# Swapping side chains on a minibinder for a thioredoxin domain-containing protein

The target, a thioredoxin domain-containing protein from Gammaproteobacteria: MMYRLAGKTTSSLALLLLLFACTEVEERPVQAGSITISDVQIDASGESATFQDLGGRPLEISSFAGRKLIVNYWATWCAPCIEEIPALSRAAEILGPEGYVFVLASDESLETISAFIAENEFSGNFIKLNSFFATHGIQAVPSTVLYDESGQEINSWLGAYEWDSPELLTELRSF

The starting binder, 65 residues long: QSGIAAFLLIEELRLYLKGEDDKAVRLILKKIYEKYRDKPEITPEDRAEAIALMKKMLEEYKASQ

In silico complex, binder last:
């Protein structure tokens, strides 16, 4: 088991750039969401949005506008979900240059998701779905949904698949 | 469809486990999902068995802490 990485410090470059952006403006009392093209700031914590990234920042389907978005719903207790993750990761690498984004959403806690990913050395864009699956009309896992560049749902799949197979890549590209 | 009845059982059991240690919850739900995932329906007897198993595993987990 090789997933325990004692925080070796080499990621500072990207983090420093993000922190630098955060320090540029000394907070205004009100960040008007109507300020043009500025990053829209959700006035609630990340927990009131549909999703959070693993750092707790809010995400919505619309956060991915301009890309085809694949949302895979999974859980740490779901063996078929876990079995398909490597294929999802490979499909994401193949289709990423073609404008696809894959995210893997679990309704479990950020702590549970993060620990599980580290234990299994999985790669991918893992996120949290806020609230339970059922609140979002999801009645089984694994479930996968494809959204077009405008955030419209255009297809869904129930169950596990070989996502990087020629057949599935062809199907994903056909939309 | 395979797994749907067990999925609904899991969602119910998560309510019973609200506030429990996340590691314990993960282990319990995995065990129960694996046990029932191939059943087309969860009978009242299956549900009672699952709840008993959940309670036993939770008790054992807490005793090991």

Two binder helices gather around W77, a tryptophan on a target loop. Nearby, the target offers nonpolar surfaces at P80, F132, F133 and V141, and negative charges at D107, E111 and E119.

Every structure and effect on binding here comes from computation, with no experiment behind it. Each design is built from and compared with the best so far, called the reference.

## 1. R14N

On binder helix 1, R14 forms a salt bridge with target D107 and rests against target F132. Does R14N reduce binding?

Prediction: Yes, sharply. No reliable bound structure emerges. Asparagine is short and neutral, so it probably cannot replace arginine's contacts. The starting binder remains the reference.

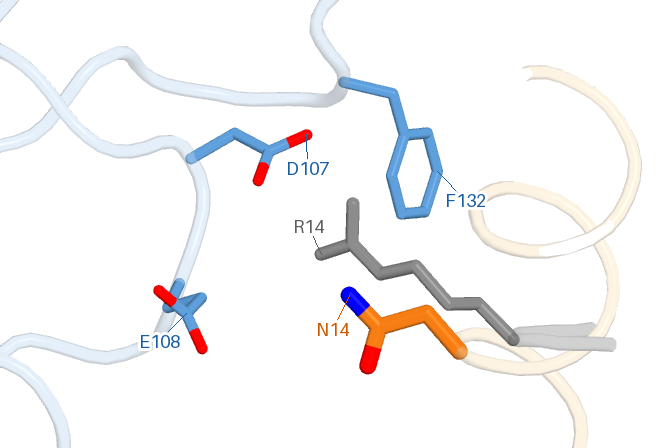
R14N beside target D107, E108 and F132, with the old side chain gray, the new one orange and target residues blue. Only one of the repeated predictions is pictured each time, with dashes for its possible hydrogen bonds; the text counts only contacts that most of the models share.

## 2. I10F

I10, also on binder helix 1, leans on target W77. Might the I10F variant bind more poorly?

Prediction: Yes, much poorer binding is expected. The binder's placement becomes uncertain. A rigid ring may be too bulky beside the tryptophan, and I10 stays.

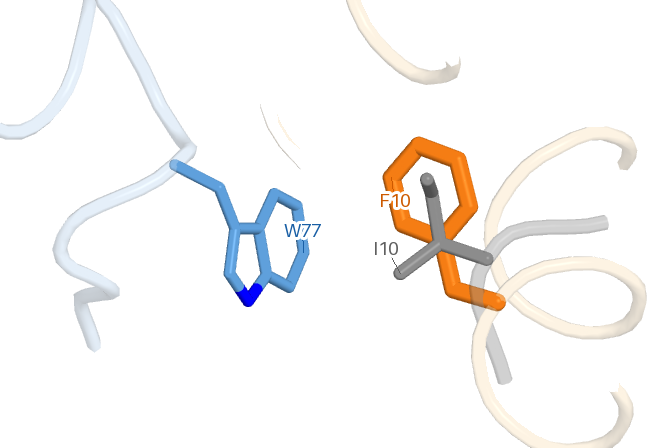
I10F next to target W77.

## 3. I4L and I10A

On binder helix 1, I4 grazes target Q139 and A140, while I10 contacts target W77. What is the net effect of swapping in leucine and alanine, respectively?

Prediction: A large loss in binding. There is no dependable complex to inspect. Alanine may be too small to cover the tryptophan, but either swap could be responsible. Neither is kept.

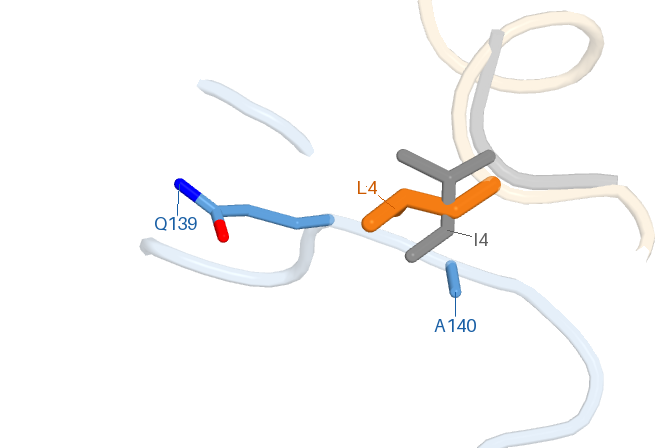
I4L near target Q139 and A140.

## 4. R14E

Binder R14 pairs its positive charge with target D107 and touches target F132. Is the charge reversal R14E deleterious?

Prediction: Yes, it is deleterious. Binder E14 puts a negative charge near target D107, a likely source of repulsion, although binder E11 gains a hydrogen bond to the backbone of target A134. Neutral asparagine fares worse still, so charge cannot be the whole story. R14 stays.

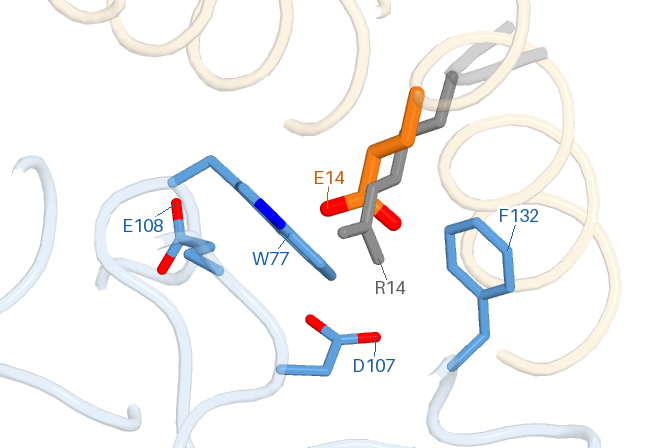
R14E among target W77, D107, E108 and F132.

## 5. R26K

On binder helix 2, R26 lies against target T76 and F116 and forms a salt bridge with target E119. Does R26K reduce binding?

Prediction: Yes, greatly. Lysine preserves the positive charge, yet the binder cannot be placed with confidence, leaving no contacts to explain the loss. The reference is unchanged.

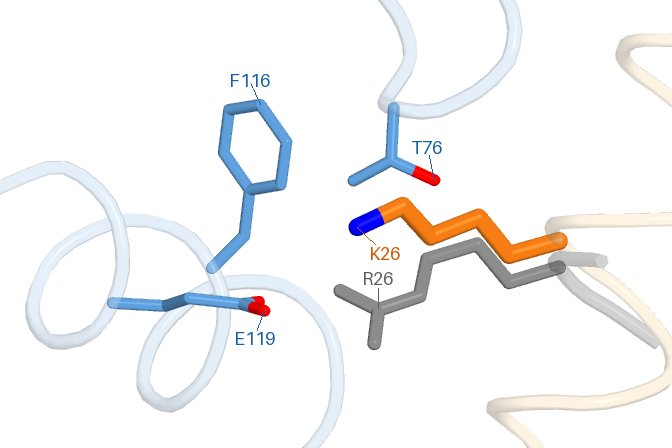
R26K with target T76, F116 and E119.

## 6. F7H and Y33F

F7 on binder helix 1 nestles among target W77, F133, I138, Q139, A140 and V141. Y33 on binder helix 2 meets target W77 and C78. Might F7H with Y33F weaken binding?

Prediction: Yes, weaker binding is expected. Binder H7 hydrogen-bonds to the target backbone at Q139 and A140 but loses target I138 and V141. Binder F33 keeps the tyrosine's partners, while binder D22 loses its hydrogen bond to target S109. Reduced nonpolar packing at position 7 is a plausible cause, though the swaps are not separated. The pair is dropped.

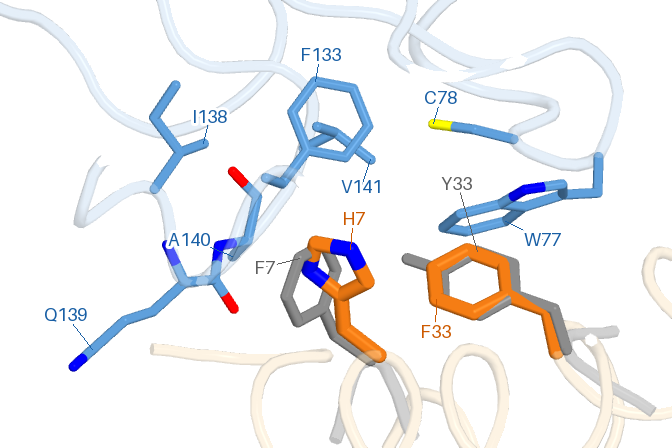
F7H and Y33F amid target W77, C78, F133 and I138 through V141.

## 7. R37Y

R37 sits in a binder loop, against target P80. What is the net effect of R37Y?

Prediction: A large gain in binding. Binder Y37 still contacts the proline, whose ring probably suits an aromatic face better than a flexible, charged chain. Elsewhere, binder Y33 gains packing and a backbone hydrogen bond with target V141, and binder Q1 reaches target L158. Binder F7 loses target I138, and binder R14 and L15 leave target F132. This design becomes the reference.

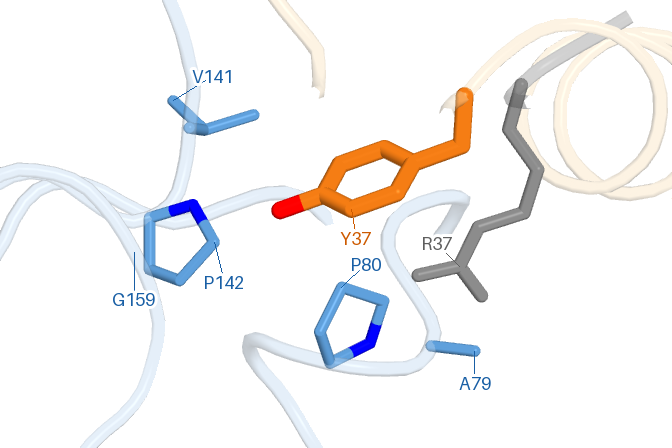
R37Y with target A79, P80, V141, P142 and G159.

## 8. E11M and R26E

E11 on binder helix 1 sits near the like-charged target D107. Binder R26 touches target T76 and F116 and pairs with target E119. Is combining E11M with R26E deleterious?

Prediction: No, it is about neutral. Binder M11 contacts target W77, binder E26 keeps the arginine's packing partners, and binder K23 takes over the salt bridge. Gains and losses may cancel, but the contacts do not settle why glutamate is tolerated here when lysine alone is not. Neither swap is kept.

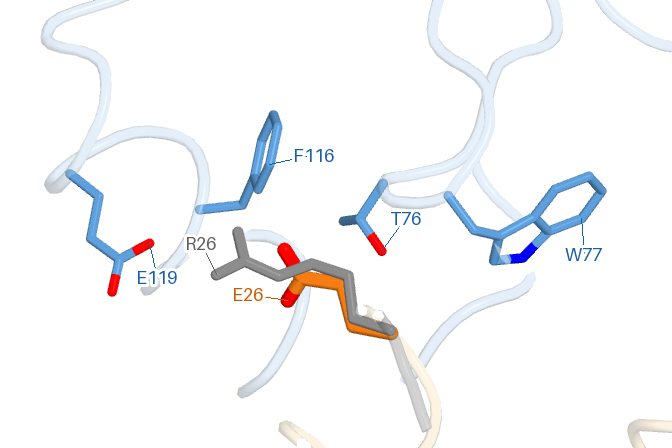
R26E near target T76, W77, F116 and E119.

## 9. Y37V

The reference's Y37 rests on target P80. Does Y37V reduce binding?

Prediction: Yes, severely. No trustworthy bound arrangement is found. Valine is nonpolar but probably too short to cover the proline as a ring does. Y37 stays.

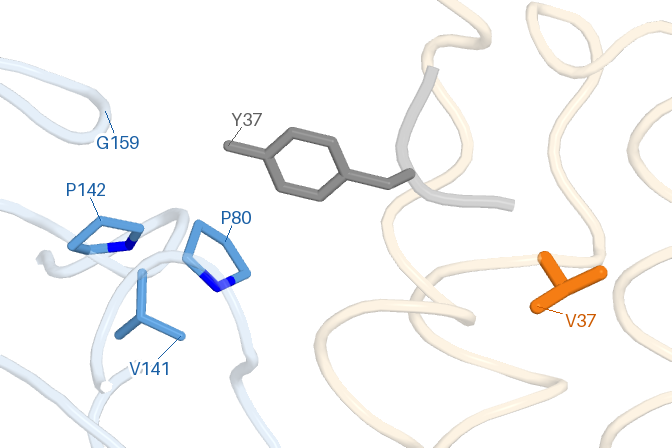
Y37V laid onto the earlier design's pose, with target P80, V141, P142 and G159.

## 10. R14S

In this reference, binder R14 still forms its salt bridge with target D107. Might the R14S variant bind more poorly?

Prediction: Yes, far more poorly. Serine makes no consistent contact with the target, suggesting that it lacks the reach and charge this position needs. R14 is retained.

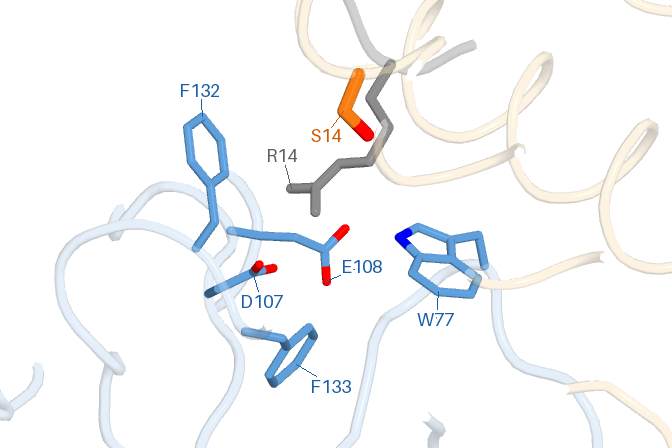
R14S with target W77, D107, E108, F132 and F133.

## 11. D22E

D22 on binder helix 2 hydrogen-bonds to target T112 and lies near the negative target E111. What is the net effect of D22E?

Prediction: Essentially none. The longer glutamate hydrogen-bonds to both target S109 and T112, with the like charge still nearby. The extra bond apparently adds little, and the reference stands.

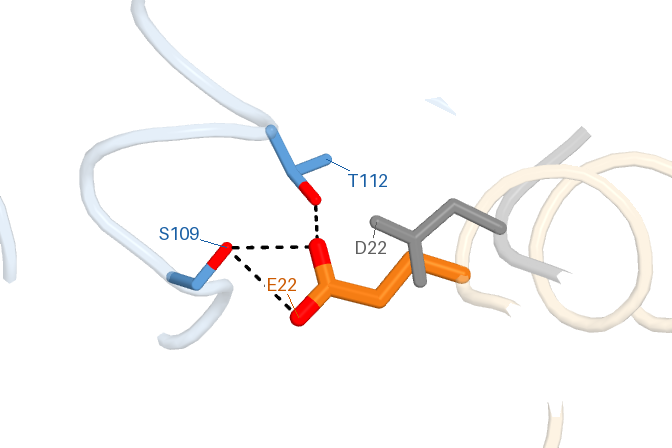
D22E beside target S109 and T112.

## 12. Y33F and E34D

Binder Y33 contacts target W77, C78 and V141 and hydrogen-bonds to the V141 backbone. Its helix 2 neighbor E34 touches target A79. Is Y33F with E34D deleterious?

Prediction: No, it is advantageous. Lacking the hydroxyl, binder F33 trades target V141 for P80, while binder D34 only brushes target A79. Binder F7, R14 and D22 regain target I138, F132 and S109, respectively, and binder Q1 loses target L158. The binder may settle more snugly, though neither swap can take sole credit. Both enter the reference.

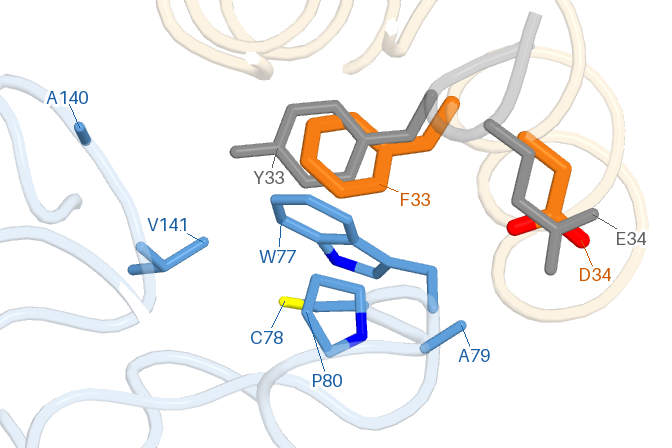
Y33F and E34D with target W77 through P80, A140 and V141.

## 13. Y37Q

Binder Y37 continues to cover target P80. Does Y37Q reduce binding?

Prediction: Yes, it reduces it. Glutamine hardly reaches the proline. As with arginine and valine, the likely shortcoming is the lack of a broad aromatic face. Y37 remains.

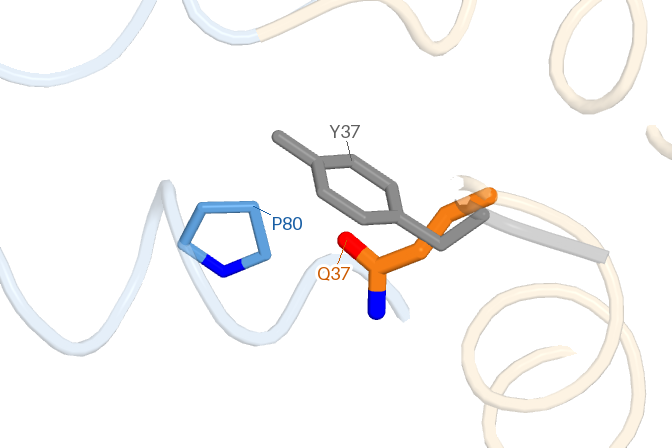
Y37Q next to target P80.

## 14. L29N

L29 on binder helix 2 lies against target W77. Might the L29N variant bind more poorly?

Prediction: No, it should bind better. The more polar asparagine still touches the tryptophan. Binder D22 loses its hydrogen bond to target T112, and binder R26 its salt bridge with target E119, so the contacts do not explain the gain. L29N joins the reference.

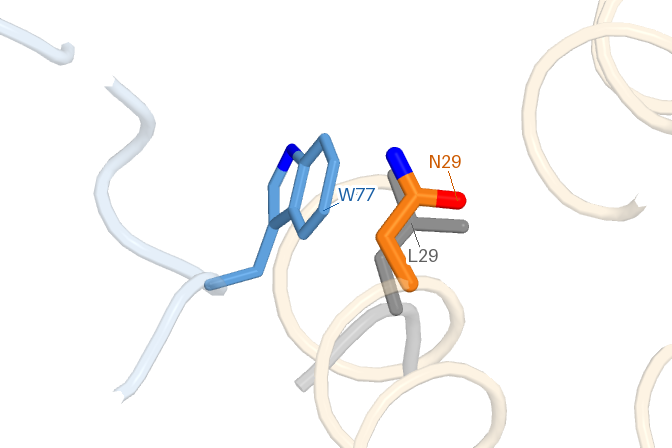
L29N beside target W77.

## 15. F7L and I10E

Binder F7 spans target W77, F133 and I138 through V141, and binder I10 flanks the same tryptophan. What is the net effect of F7L with I10E?

Prediction: A large loss in binding. The modelled complex is unreliable. Removing a ring and introducing a charge could each disrupt this nonpolar cluster, but their shares are unknown. Both are discarded.

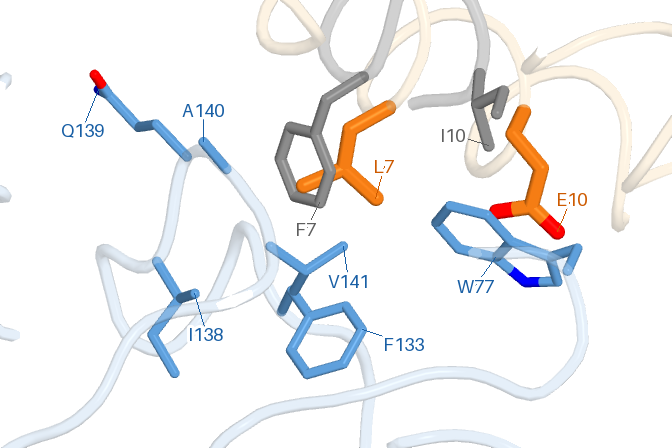
F7L and I10E among target W77, F133 and I138 through V141.

## 16. I4S

Binder I4 makes only glancing contact with target Q139 and A140. Is I4S deleterious?

Prediction: No, it is roughly neutral. Serine skims the same residues, suggesting that this position contributes little. That hints at I10A as the problem in design 3, without proving it. The reference keeps I4.

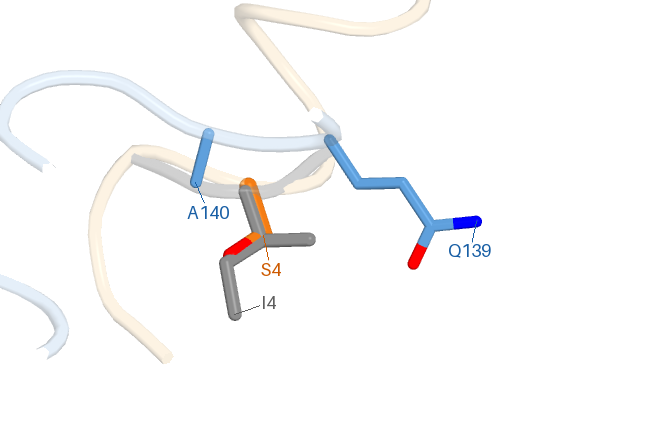
I4S near target Q139 and A140, with the old binder laid onto the new pose.

## 17. F33Q

Binder F33 sits against target W77, C78 and P80. Does F33Q reduce binding?

Prediction: Yes, by a wide margin. Glutamine retains only target W77, probably because a narrow polar chain cannot span the surface that the ring covers. F33 stays.

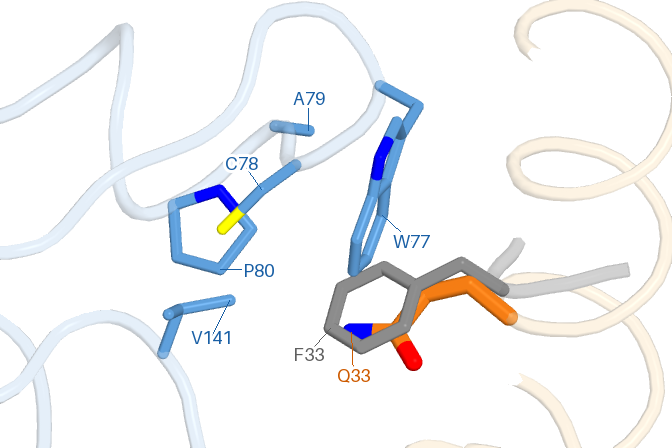
F33Q with target W77 through P80 and V141.

## The final design

The best design overall: QSGIAAFLLIEELRLYLKGEDDKAVRLINKKIFDKYYDKPEITPEDRAEAIALMKKMLEEYKASQ

It carries L29N, Y33F, E34D and R37Y. Its interface is modelled with confidence, and it is predicted to bind far better than the starting binder.

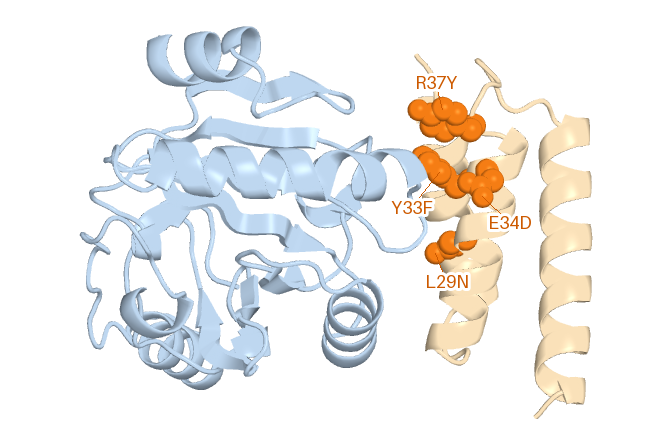
The final complex, with the target pale blue, the binder pale orange and side chains that differ from the start as orange spheres.

## What this target wants

The predictions favor nonpolar packing around target W77 and P80. Binder F7 and I10 appear to anchor helix 1, although F7 is only ever changed alongside another residue. Aromatic rings are favored at binder positions 33 and 37, where both contact target P80. At binder position 14, arginine pairs with target D107 and beats every replacement tried. Asparagine is preferred to leucine at binder position 29, for unclear reasons.

Binder positions 4 and 22 tolerate serine and glutamate, respectively. Position 26 calls for care, since lysine is costly while glutamate is tolerated alongside E11M. On the binder, the predictions argue against a bulky ring at 10, short or acidic side chains at 14, and giving up the ring at 33 or 37.